The target is a RinA family phage transcriptional activator from Clostridia.

Target sequence: MQQLLYSGGESFIEIKTIERQLIKELKRNGLWNYGKEAITHTLHDIERFKKFITLIQDNAISSEEKYSAAIYVKTFNNSLKLLSNMIDERDFSIFYNYYVLDKNRNIISDALNIDVTTISRTKYKALRVLSIILYPDLNMLDMII

Starting antibody Fv, with its heavy chain (HC) and light chain (LC) each numbered sequentially: VH: QVQLVQSGAEVKKPGSSVKVSCKASGGQILFSAISWVRQAPGQGLEWMGWILPVRDIKNYAQKFQGRVIITADESSNTAYMELNSLKSEDTAVYYCAKNLFALPVGSSILLRLIFDIWGQGTMVTVSS VL: DIVLTQTPLSLPVSLGDQASISCRSSQSLLDSNGNNYLHWYLQKPGQSPKLLIYKASNRASGVPDRFSGSGSGTDFTLKISRVEAEDLGVYFCSQSLQSYPATFGAGTKLELK

Co-folded model of the target and the binder:
Amino acid sequence: MQQLLYSGGESFIEIKTIERQLIKELKRNGLWNYGKEAITHTLHDIERFKKFITLIQDNAISSEEKYSAAIYVKTFNNSLKLLSNMIDERDFSIFYNYYVLDKNRNIISDALNIDVTTISRTKYKALRVLSIILYPDLNMLDMII
Amino acid sequence: QVQLVQSGAEVKKPGSSVKVSCKASGGQILFSAISWVRQAPGQGLEWMGWILPVRDIKNYAQKFQGRVIITADESSNTAYMELNSLKSEDTAVYYCAKNLFALPVGSSILLRLIFDIWGQGTMVTVSS
Amino acid sequence: DIVLTQTPLSLPVSLGDQASISCRSSQSLLDSNGNNYLHWYLQKPGQSPKLLIYKASNRASGVPDRFSGSGSGTDFTLKISRVEAEDLGVYFCSQSLQSYPATFGAGTKLELK
Repeated sequence: MQQLLYSGGESFIEIKTIERQLIKELKRNGLWNYGKEAITHTLHDIERFKKFITLIQDNAISSEEKYSAAIYVKTFNNSLKLLSNMIDERDFSIFYNYYVLDKNRNIISDALNIDVTTISRTKYKALRVLSIILYPDLNMLDMII
Repeated sequence: QVQLVQSGAEVKKPGSSVKVSCKASGGQILFSAISWVRQAPGQGLEWMGWILPVRDIKNYAQKFQGRVIITADESSNTAYMELNSLKSEDTAVYYCAKNLFALPVGSSILLRLIFDIWGQGTMVTVSS
Repeated sequence: DIVLTQTPLSLPVSLGDQASISCRSSQSLLDSNGNNYLHWYLQKPGQSPKLLIYKASNRASGVPDRFSGSGSGTDFTLKISRVEAEDLGVYFCSQSLQSYPATFGAGTKLELK
């Protein structure tokens, strides 16, 4: 789709209207799964976050690559801070220990005295909230009237 | 693999101050409690205090209240311990330690101090 | 503050021996959920402490199964089924029943006869 080349309020509004109509059409035809895509991207972002933490200390990469990795890590930490303010402290702890620190559910269950099935539900619910923070466009498009 | 690397050994005169750094690599300290623990020569371990960087919440052992300042810097992923008004009995190896489980700040969840990763230690010698 | 008393303070052994170290707390370390907040660390000569056992009986990652912890409330034991040369050093118990302060036992030196 060719975008309008103009920089102005009218052009911006027109692009948003077209996007809403297209998305409604894709959803009506069963071709759009916003929540699943957002979750998939969020899981990839968590893995990238962990990888970039190790790359910042890698002497084999350039200062420019280290700087870019540091910005990514900082930005992701801001999203984690927002998540920690939006959900219960217990739930954030379950999420962080599982997805970021790679602790298994049994270890977390023992540490927090919470059954394993509750941990499984809770970590996924927290992941969904993070997906909304990271990909609000994918998650909020279902709110179109 | 998370690692904690501390600043080098220091020799100080009585009445002065020391500030020890503790830089993390392979992990982030933002959501982890970082403790400082010291060990005088030939003695046991003595917990000094902890910080939770995300909320800048700090708790100190009563013995060090008023003399110790624990801080953290998110951008450098580094914690600091400053001990003021040094005396000869402050001669010790100072360790930073990361808690096993990450916990957010909150009055409803007790932080349980379990030190799974320790720095290499920083010898601070206080002598005339 | 919660006082931890370790016995013995020195434990001479031969390699292959079983070793047993006791830690007694001035207060119960058992919470309302059945968890005991007593932990064990090993400090080898010239090294920083390393976590061995947390919450009385859970081995930390990479800790051999010859190390076991037991006990509840005020009385805790660390056992080494067959002492190896790499196990020599000072063993500390620690408690974290509250968010602070953490306290440590005086240590038990495991050394060759």

All structures and binding effects described here are computed predictions, not laboratory measurements.

## Mutant 1

Problem: What happens when we swap HC Gln28 to Leu in CDR-H1?

Solution: The swap is predicted to impair binding severely. Gln28 rests against target Ile53 and hydrogen bonds to target Asn77, whereas the mutant cannot be placed reliably on the target. Leucine has no amide to make that bond, a likely reason for the loss.

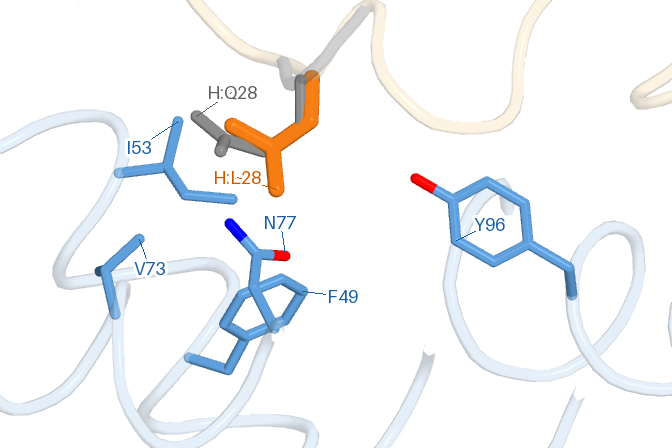
HC Gln28 to Leu, with the old side chain in gray, the new one in orange, and target residues including Ile53 and Asn77 in blue. Only one of the repeated predictions is pictured each time, with dashes for its possible hydrogen bonds; the description keeps to bonds found in a majority of the models.

## Mutant 2

Problem: How do HC Phe31 to Trp, Arg55 to Pro and Ala102 to Asp, one in each HC CDR, fare together?

Solution: They are predicted to impair binding. The antibody docks differently: Trp31 moves to a patch around target Phe49 and Ile53, while Pro55 takes over Phe31's contacts with target Leu80, Lys81 and Phe92. Asp102 lacks the alanine's backbone hydrogen bonds to target Ser93 and Asn97. No single swap can be blamed.

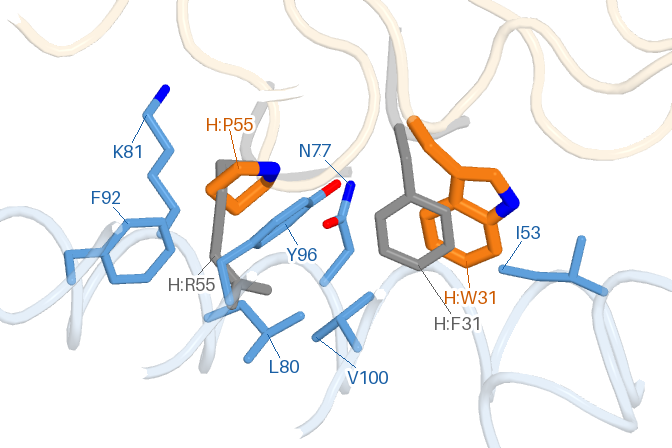
HC Phe31 to Trp and Arg55 to Pro near target Ile53, Leu80 and Phe92, with the old binder overlaid on the new pose.

## Mutant 3

Problem: What does HC Ser107 to Asn do in CDR-H3?

Solution: Predicted binding is essentially unchanged. Both small polar residues only graze target Glu89, so little seems to be at stake. The starting design remains the current lead.

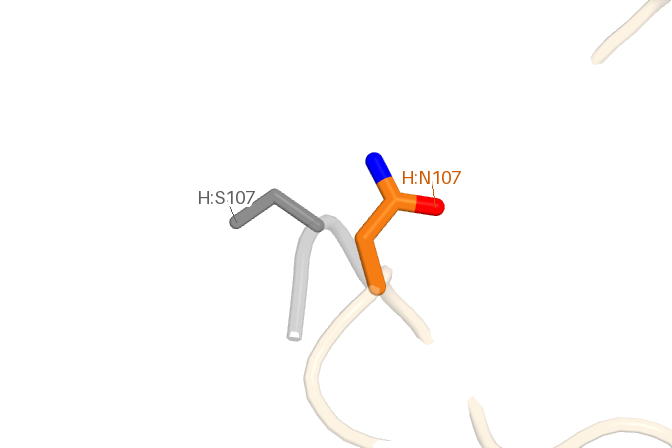
HC Ser107 to Asn, with no target residue near enough to draw.

## Mutant 4

Problem: How does the design respond to HC Arg55 to Met in CDR-H2?

Solution: This is predicted to impair binding greatly. Arg55 hydrogen bonds to target Asn85, and with methionine no dependable pose emerges. Methionine is also long and flexible, which suggests that arginine's charged, hydrogen-bonding tip is what counts.

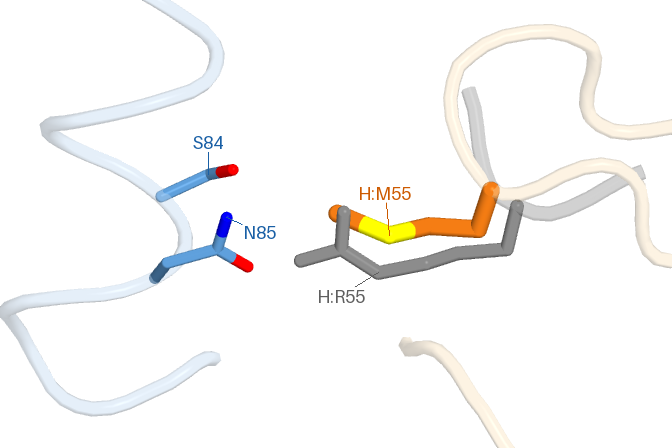
HC Arg55 to Met, overlaid on the earlier pose beside target Ser84 and Asn85.

## Mutant 5

Problem: What comes of swapping HC Pro104 to Ile in CDR-H3?

Solution: The swap is predicted to improve binding, and this mutant becomes the current lead. Ile104 keeps proline's packing against target Glu89 and Phe92 and adds a backbone hydrogen bond to target Ser93, while HC Ala102 loses its own bond to that serine. Proline has no backbone NH, so supplying one may explain the gain. HC Arg55 also picks up a bond to the backbone of target Ser84.

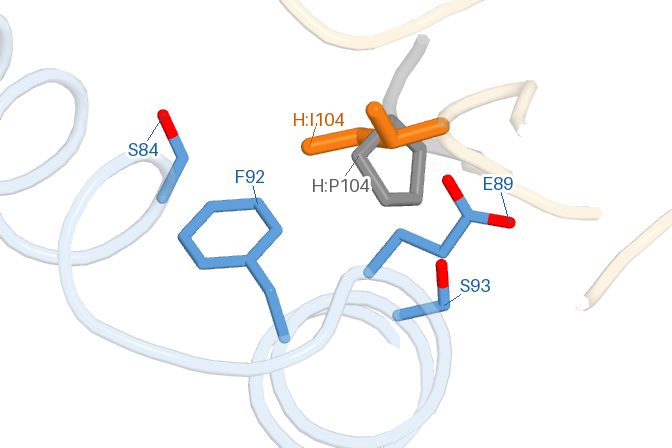
HC Pro104 to Ile among target Ser84, Glu89, Phe92 and Ser93.

## Mutant 6

Problem: What if HC Ile104 to Met and Ile109 to Trp in CDR-H3 join LC Asn58 to Lys in CDR-L2?

Solution: Modelled binding stays about level, and the swaps are dropped. Trp109 extends the packing from target Arg90 to Leu112 and Ile114, and LC Lys58 forms a salt bridge with target Asp110. Met104, however, loses isoleucine's close packing and backbone bond. The gains and losses may cancel.

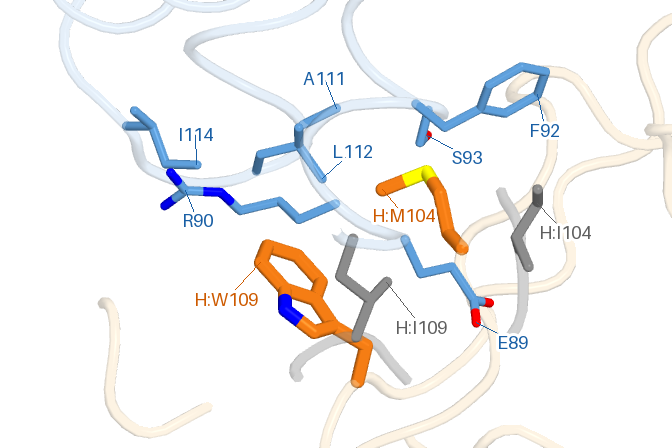
HC Ile109 to Trp and Ile104 to Met near target Glu89, Arg90, Leu112 and Ile114.

## Mutant 7

Problem: How does HC Gly27 to Tyr in CDR-H1 combine with HC Ile104 to Tyr and Ile109 to Phe?

Solution: The trio is predicted to impair binding. Phe109 reaches target Leu112 and Ile114, while Tyr27, like glycine, only brushes target Ile53. Tyr104 still meets target Glu89 but loses the packing with Phe92 and the bond to Ser93. That makes it a suspect, though this mutant cannot isolate it.

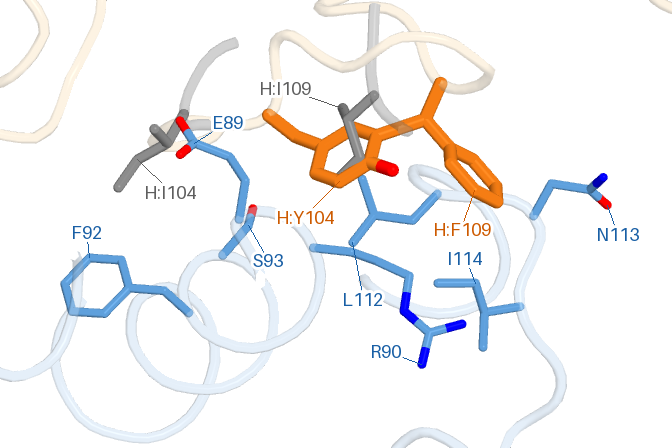
HC Ile104 to Tyr and Ile109 to Phe near target Glu89, Arg90, Phe92 and Leu112.

## Mutant 8

Problem: What follows from HC Val54 to Thr and Arg55 to Trp in CDR-H2, plus Ala102 to Ser in CDR-H3?

Solution: Together they are predicted to impair binding sharply. In the current lead, Val54 skims target Lys81, Arg55 bonds to the backbone of target Ser84, and Ala102 engages target Tyr96 and Asn97. The mutant has no trustworthy pose. Losing arginine could be enough, judging by Mutant 4.

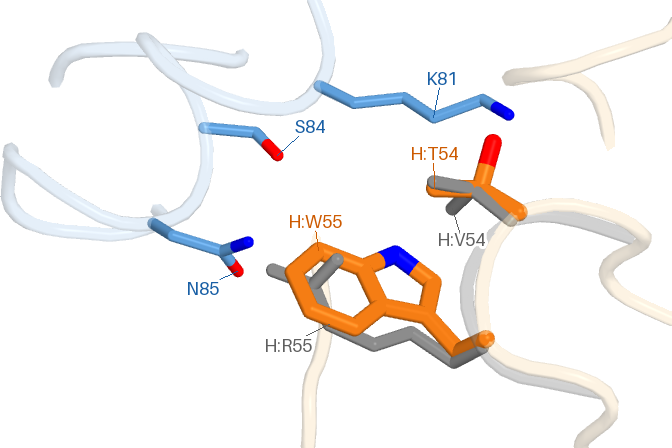
HC Arg55 to Trp and Val54 to Thr, overlaid on the earlier pose beside target Lys81, Ser84 and Asn85.

## Mutant 9

Problem: What is the effect of HC Leu103 to Gln in CDR-H3?

Solution: Glutamine is predicted to improve binding and joins the current lead. Leucine packs against target Leu112, whereas glutamine only lightly touches that residue and target Ser93. These local contacts do not explain the gain, though a new hydrogen bond from HC Gln28 to target Tyr96 may contribute.

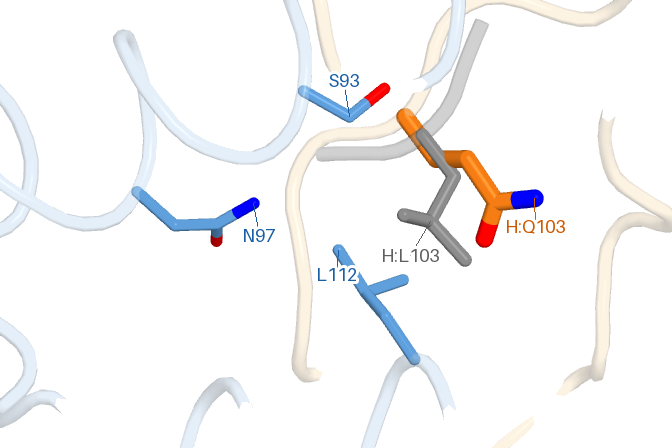
HC Leu103 to Gln beside target Ser93, Asn97 and Leu112.

## Mutant 10

Problem: Back in CDR-H1, how does HC Gln28 to Phe fare?

Solution: It is predicted to impair binding heavily. The ring lies against target Phe49, Ile53 and Val73 but gives up glutamine's hydrogen bonds to target Asn77 and Tyr96. A salt bridge from HC framework Glu74 to target Lys74 also disappears. As with leucine, hydrophobic surface seems a poor substitute for the amide.

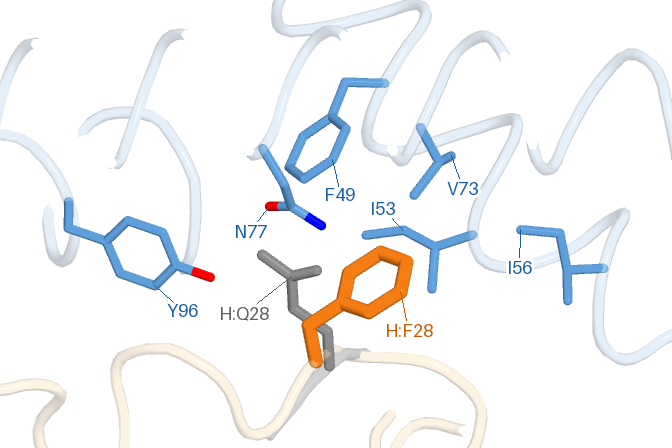
HC Gln28 to Phe among target Phe49, Ile53, Val73, Asn77 and Tyr96.

## Mutant 11

Problem: What do HC Leu100 to Phe and Phe101 to Ile in CDR-H3 do alongside LC Lys55 to Arg in CDR-L2?

Solution: The combination is predicted to improve binding, so all three enter the current lead. Phe100 keeps the backbone bond to target Lys103 and now covers target Ile107 and Ala111. Ile101 trades contact with target Ile107 for Leu112. LC Arg55 retains lysine's bond to the backbone of target Asp110 and also leans against that residue. Fuller packing plausibly helps, but the credit cannot be divided among the swaps.

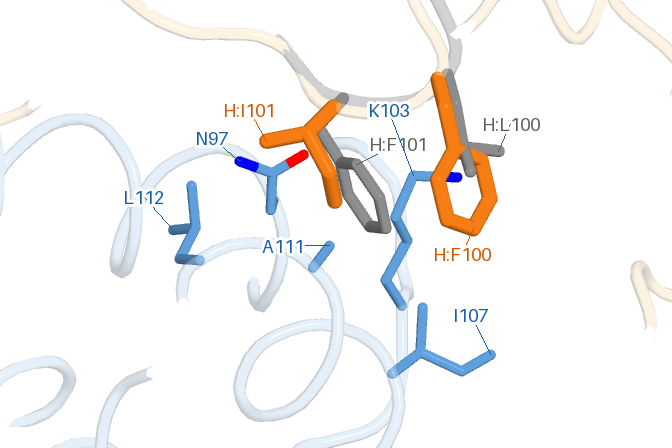
HC Leu100 to Phe and Phe101 to Ile beside target Lys103, Ile107, Ala111 and Leu112.

## Mutant 12

Problem: What does HC Ile104 to Tyr do on its own?

Solution: Tyrosine is predicted to impair binding. It preserves isoleucine's contacts with target Ser84, Glu89, Phe92 and Ser93, and HC Gly106 even gains a backbone bond to target Glu89. The contacts leave the loss unexplained, although a bulky ring may simply fit less comfortably.

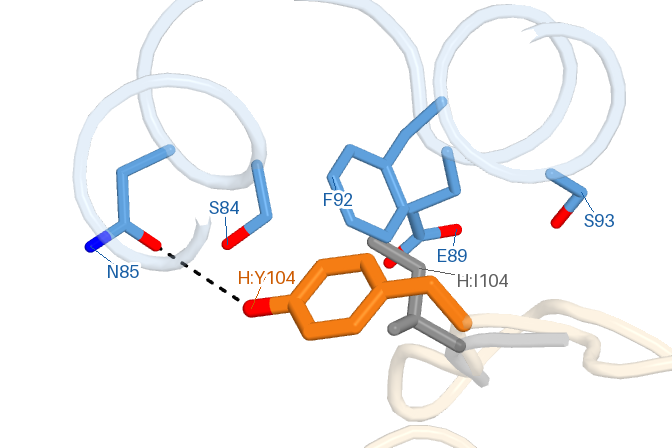
HC Ile104 to Tyr among target Ser84, Glu89, Phe92 and Ser93.

## Mutant 13

Problem: How does CDR-H3 take HC Ala102 to Val?

Solution: Little change in binding is predicted, and alanine stays. Valine keeps the packing with target Tyr96 and the backbone bond to target Asn97. It also reaches target Leu101, perhaps offset by HC Ile104 losing contact with target Ser84.

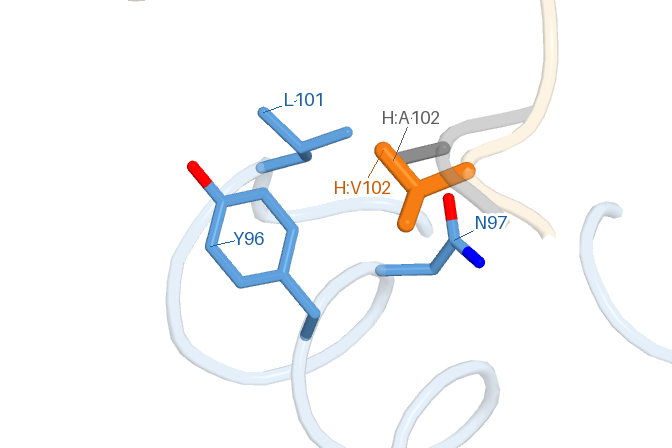
HC Ala102 to Val beside target Tyr96, Asn97 and Leu101.

## Mutant 14

Problem: What happens with HC Leu30 to Asp in CDR-H1?

Solution: The swap is predicted to impair binding drastically. Leucine nestles against target Asn77 and Lys81, while aspartate makes a hydrogen bond to the first and a salt bridge to the second. Yet HC Gln28 loses its bonds to target Asn77 and Tyr96, and HC Glu74 its bridge to target Lys74. The new polar contacts appear to disrupt a more valuable network.

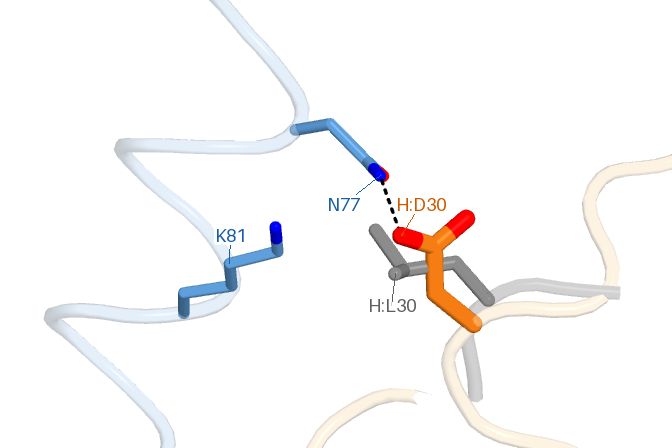
HC Leu30 to Asp beside target Asn77 and Lys81.

## Mutant 15

Problem: And what about HC Leu30 to Pro?

Solution: Proline, too, is predicted to impair binding severely. It makes no lasting contact with the target, and the links from HC Gln28 to target Tyr96 and HC Glu74 to target Lys74 vanish again. Leucine's packing may help hold these other residues in position.

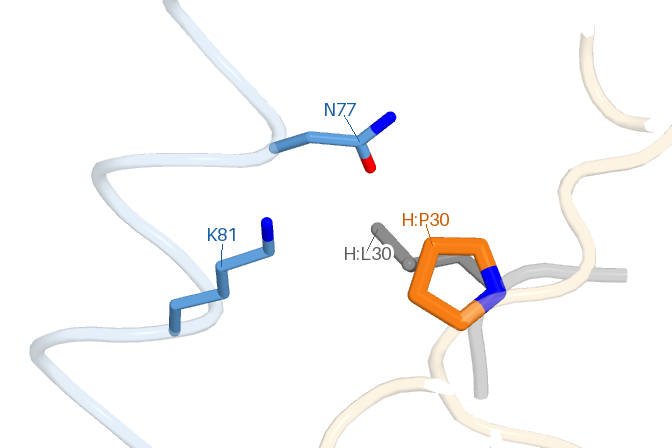
HC Leu30 to Pro beside target Asn77 and Lys81.

## Mutant 16

Problem: What results from HC Gly26 to Met and Gly27 to Tyr in CDR-H1, with Ile101 to Met in CDR-H3?

Solution: Computed binding is much the same, so the current lead stands. Met26 replaces glycine's backbone bond to target Gln57 with packing against target Thr54 and Gln57, while Tyr27 hardly engages. Met101 adds target Ile108, but HC Gln28 loses its bond to target Tyr96. The extra packing may only make up for the lost bonds.

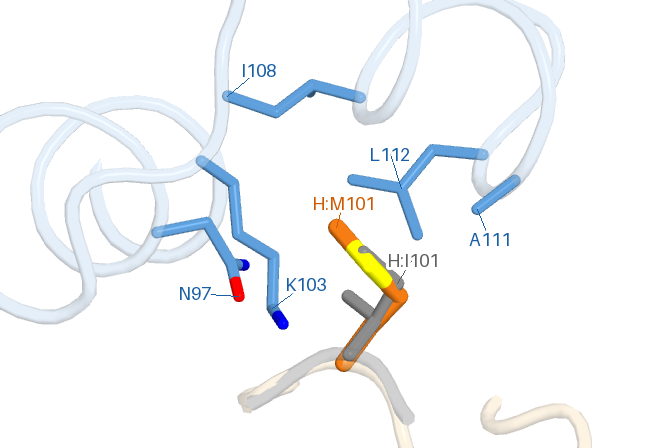
HC Ile101 to Met among target Asn97, Lys103, Ile108, Ala111 and Leu112.

## The final design

The best design is Mutant 11, which carries HC Leu100 to Phe, Phe101 to Ile, Leu103 to Gln and Pro104 to Ile, plus LC Lys55 to Arg. Together these are predicted to improve binding greatly over the start, and the interface is modelled with confidence.

Final sequence: VH: QVQLVQSGAEVKKPGSSVKVSCKASGGQILFSAISWVRQAPGQGLEWMGWILPVRDIKNYAQKFQGRVIITADESSNTAYMELNSLKSEDTAVYYCAKNFIAQIVGSSILLRLIFDIWGQGTMVTVSS VL: DIVLTQTPLSLPVSLGDQASISCRSSQSLLDSNGNNYLHWYLQKPGQSPKLLIYRASNRASGVPDRFSGSGSGTDFTLKISRVEAEDLGVYFCSQSLQSYPATFGAGTKLELK

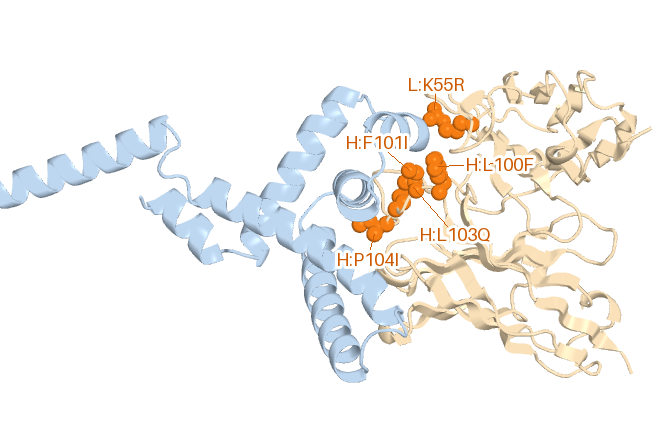
The final complex, with the target in pale blue, the binder in pale orange, and side chains that differ from the start as orange spheres.

## What this target wants

In CDR-H1, the predictions favor an amide at HC 28 to bond with target Asn77 and Tyr96, and leucine at HC 30 against target Asn77 and Lys81. HC Phe31 supplies aromatic packing beside them. Charged residues support this region, with HC Arg55 bonding to the backbone of target Ser84 and HC Glu74 pairing with target Lys74 and Lys81.

In CDR-H3, they favor hydrophobic Phe100 and Ile101 over target Ile107, Ala111 and Leu112, accompanied by LC Arg55 at target Asp110. HC 102 takes a compact alanine or valine, and HC 103 prefers glutamine to leucine. HC 104 does best with isoleucine, which packs against target Phe92 while its backbone bonds to target Ser93.

The predictions argue against hydrophobic replacements for HC Gln28 or Arg55, aspartate or proline at HC 30, and tyrosine at HC 104. Added bulk or a new salt bridge seems to offer little when it costs existing hydrogen bonds.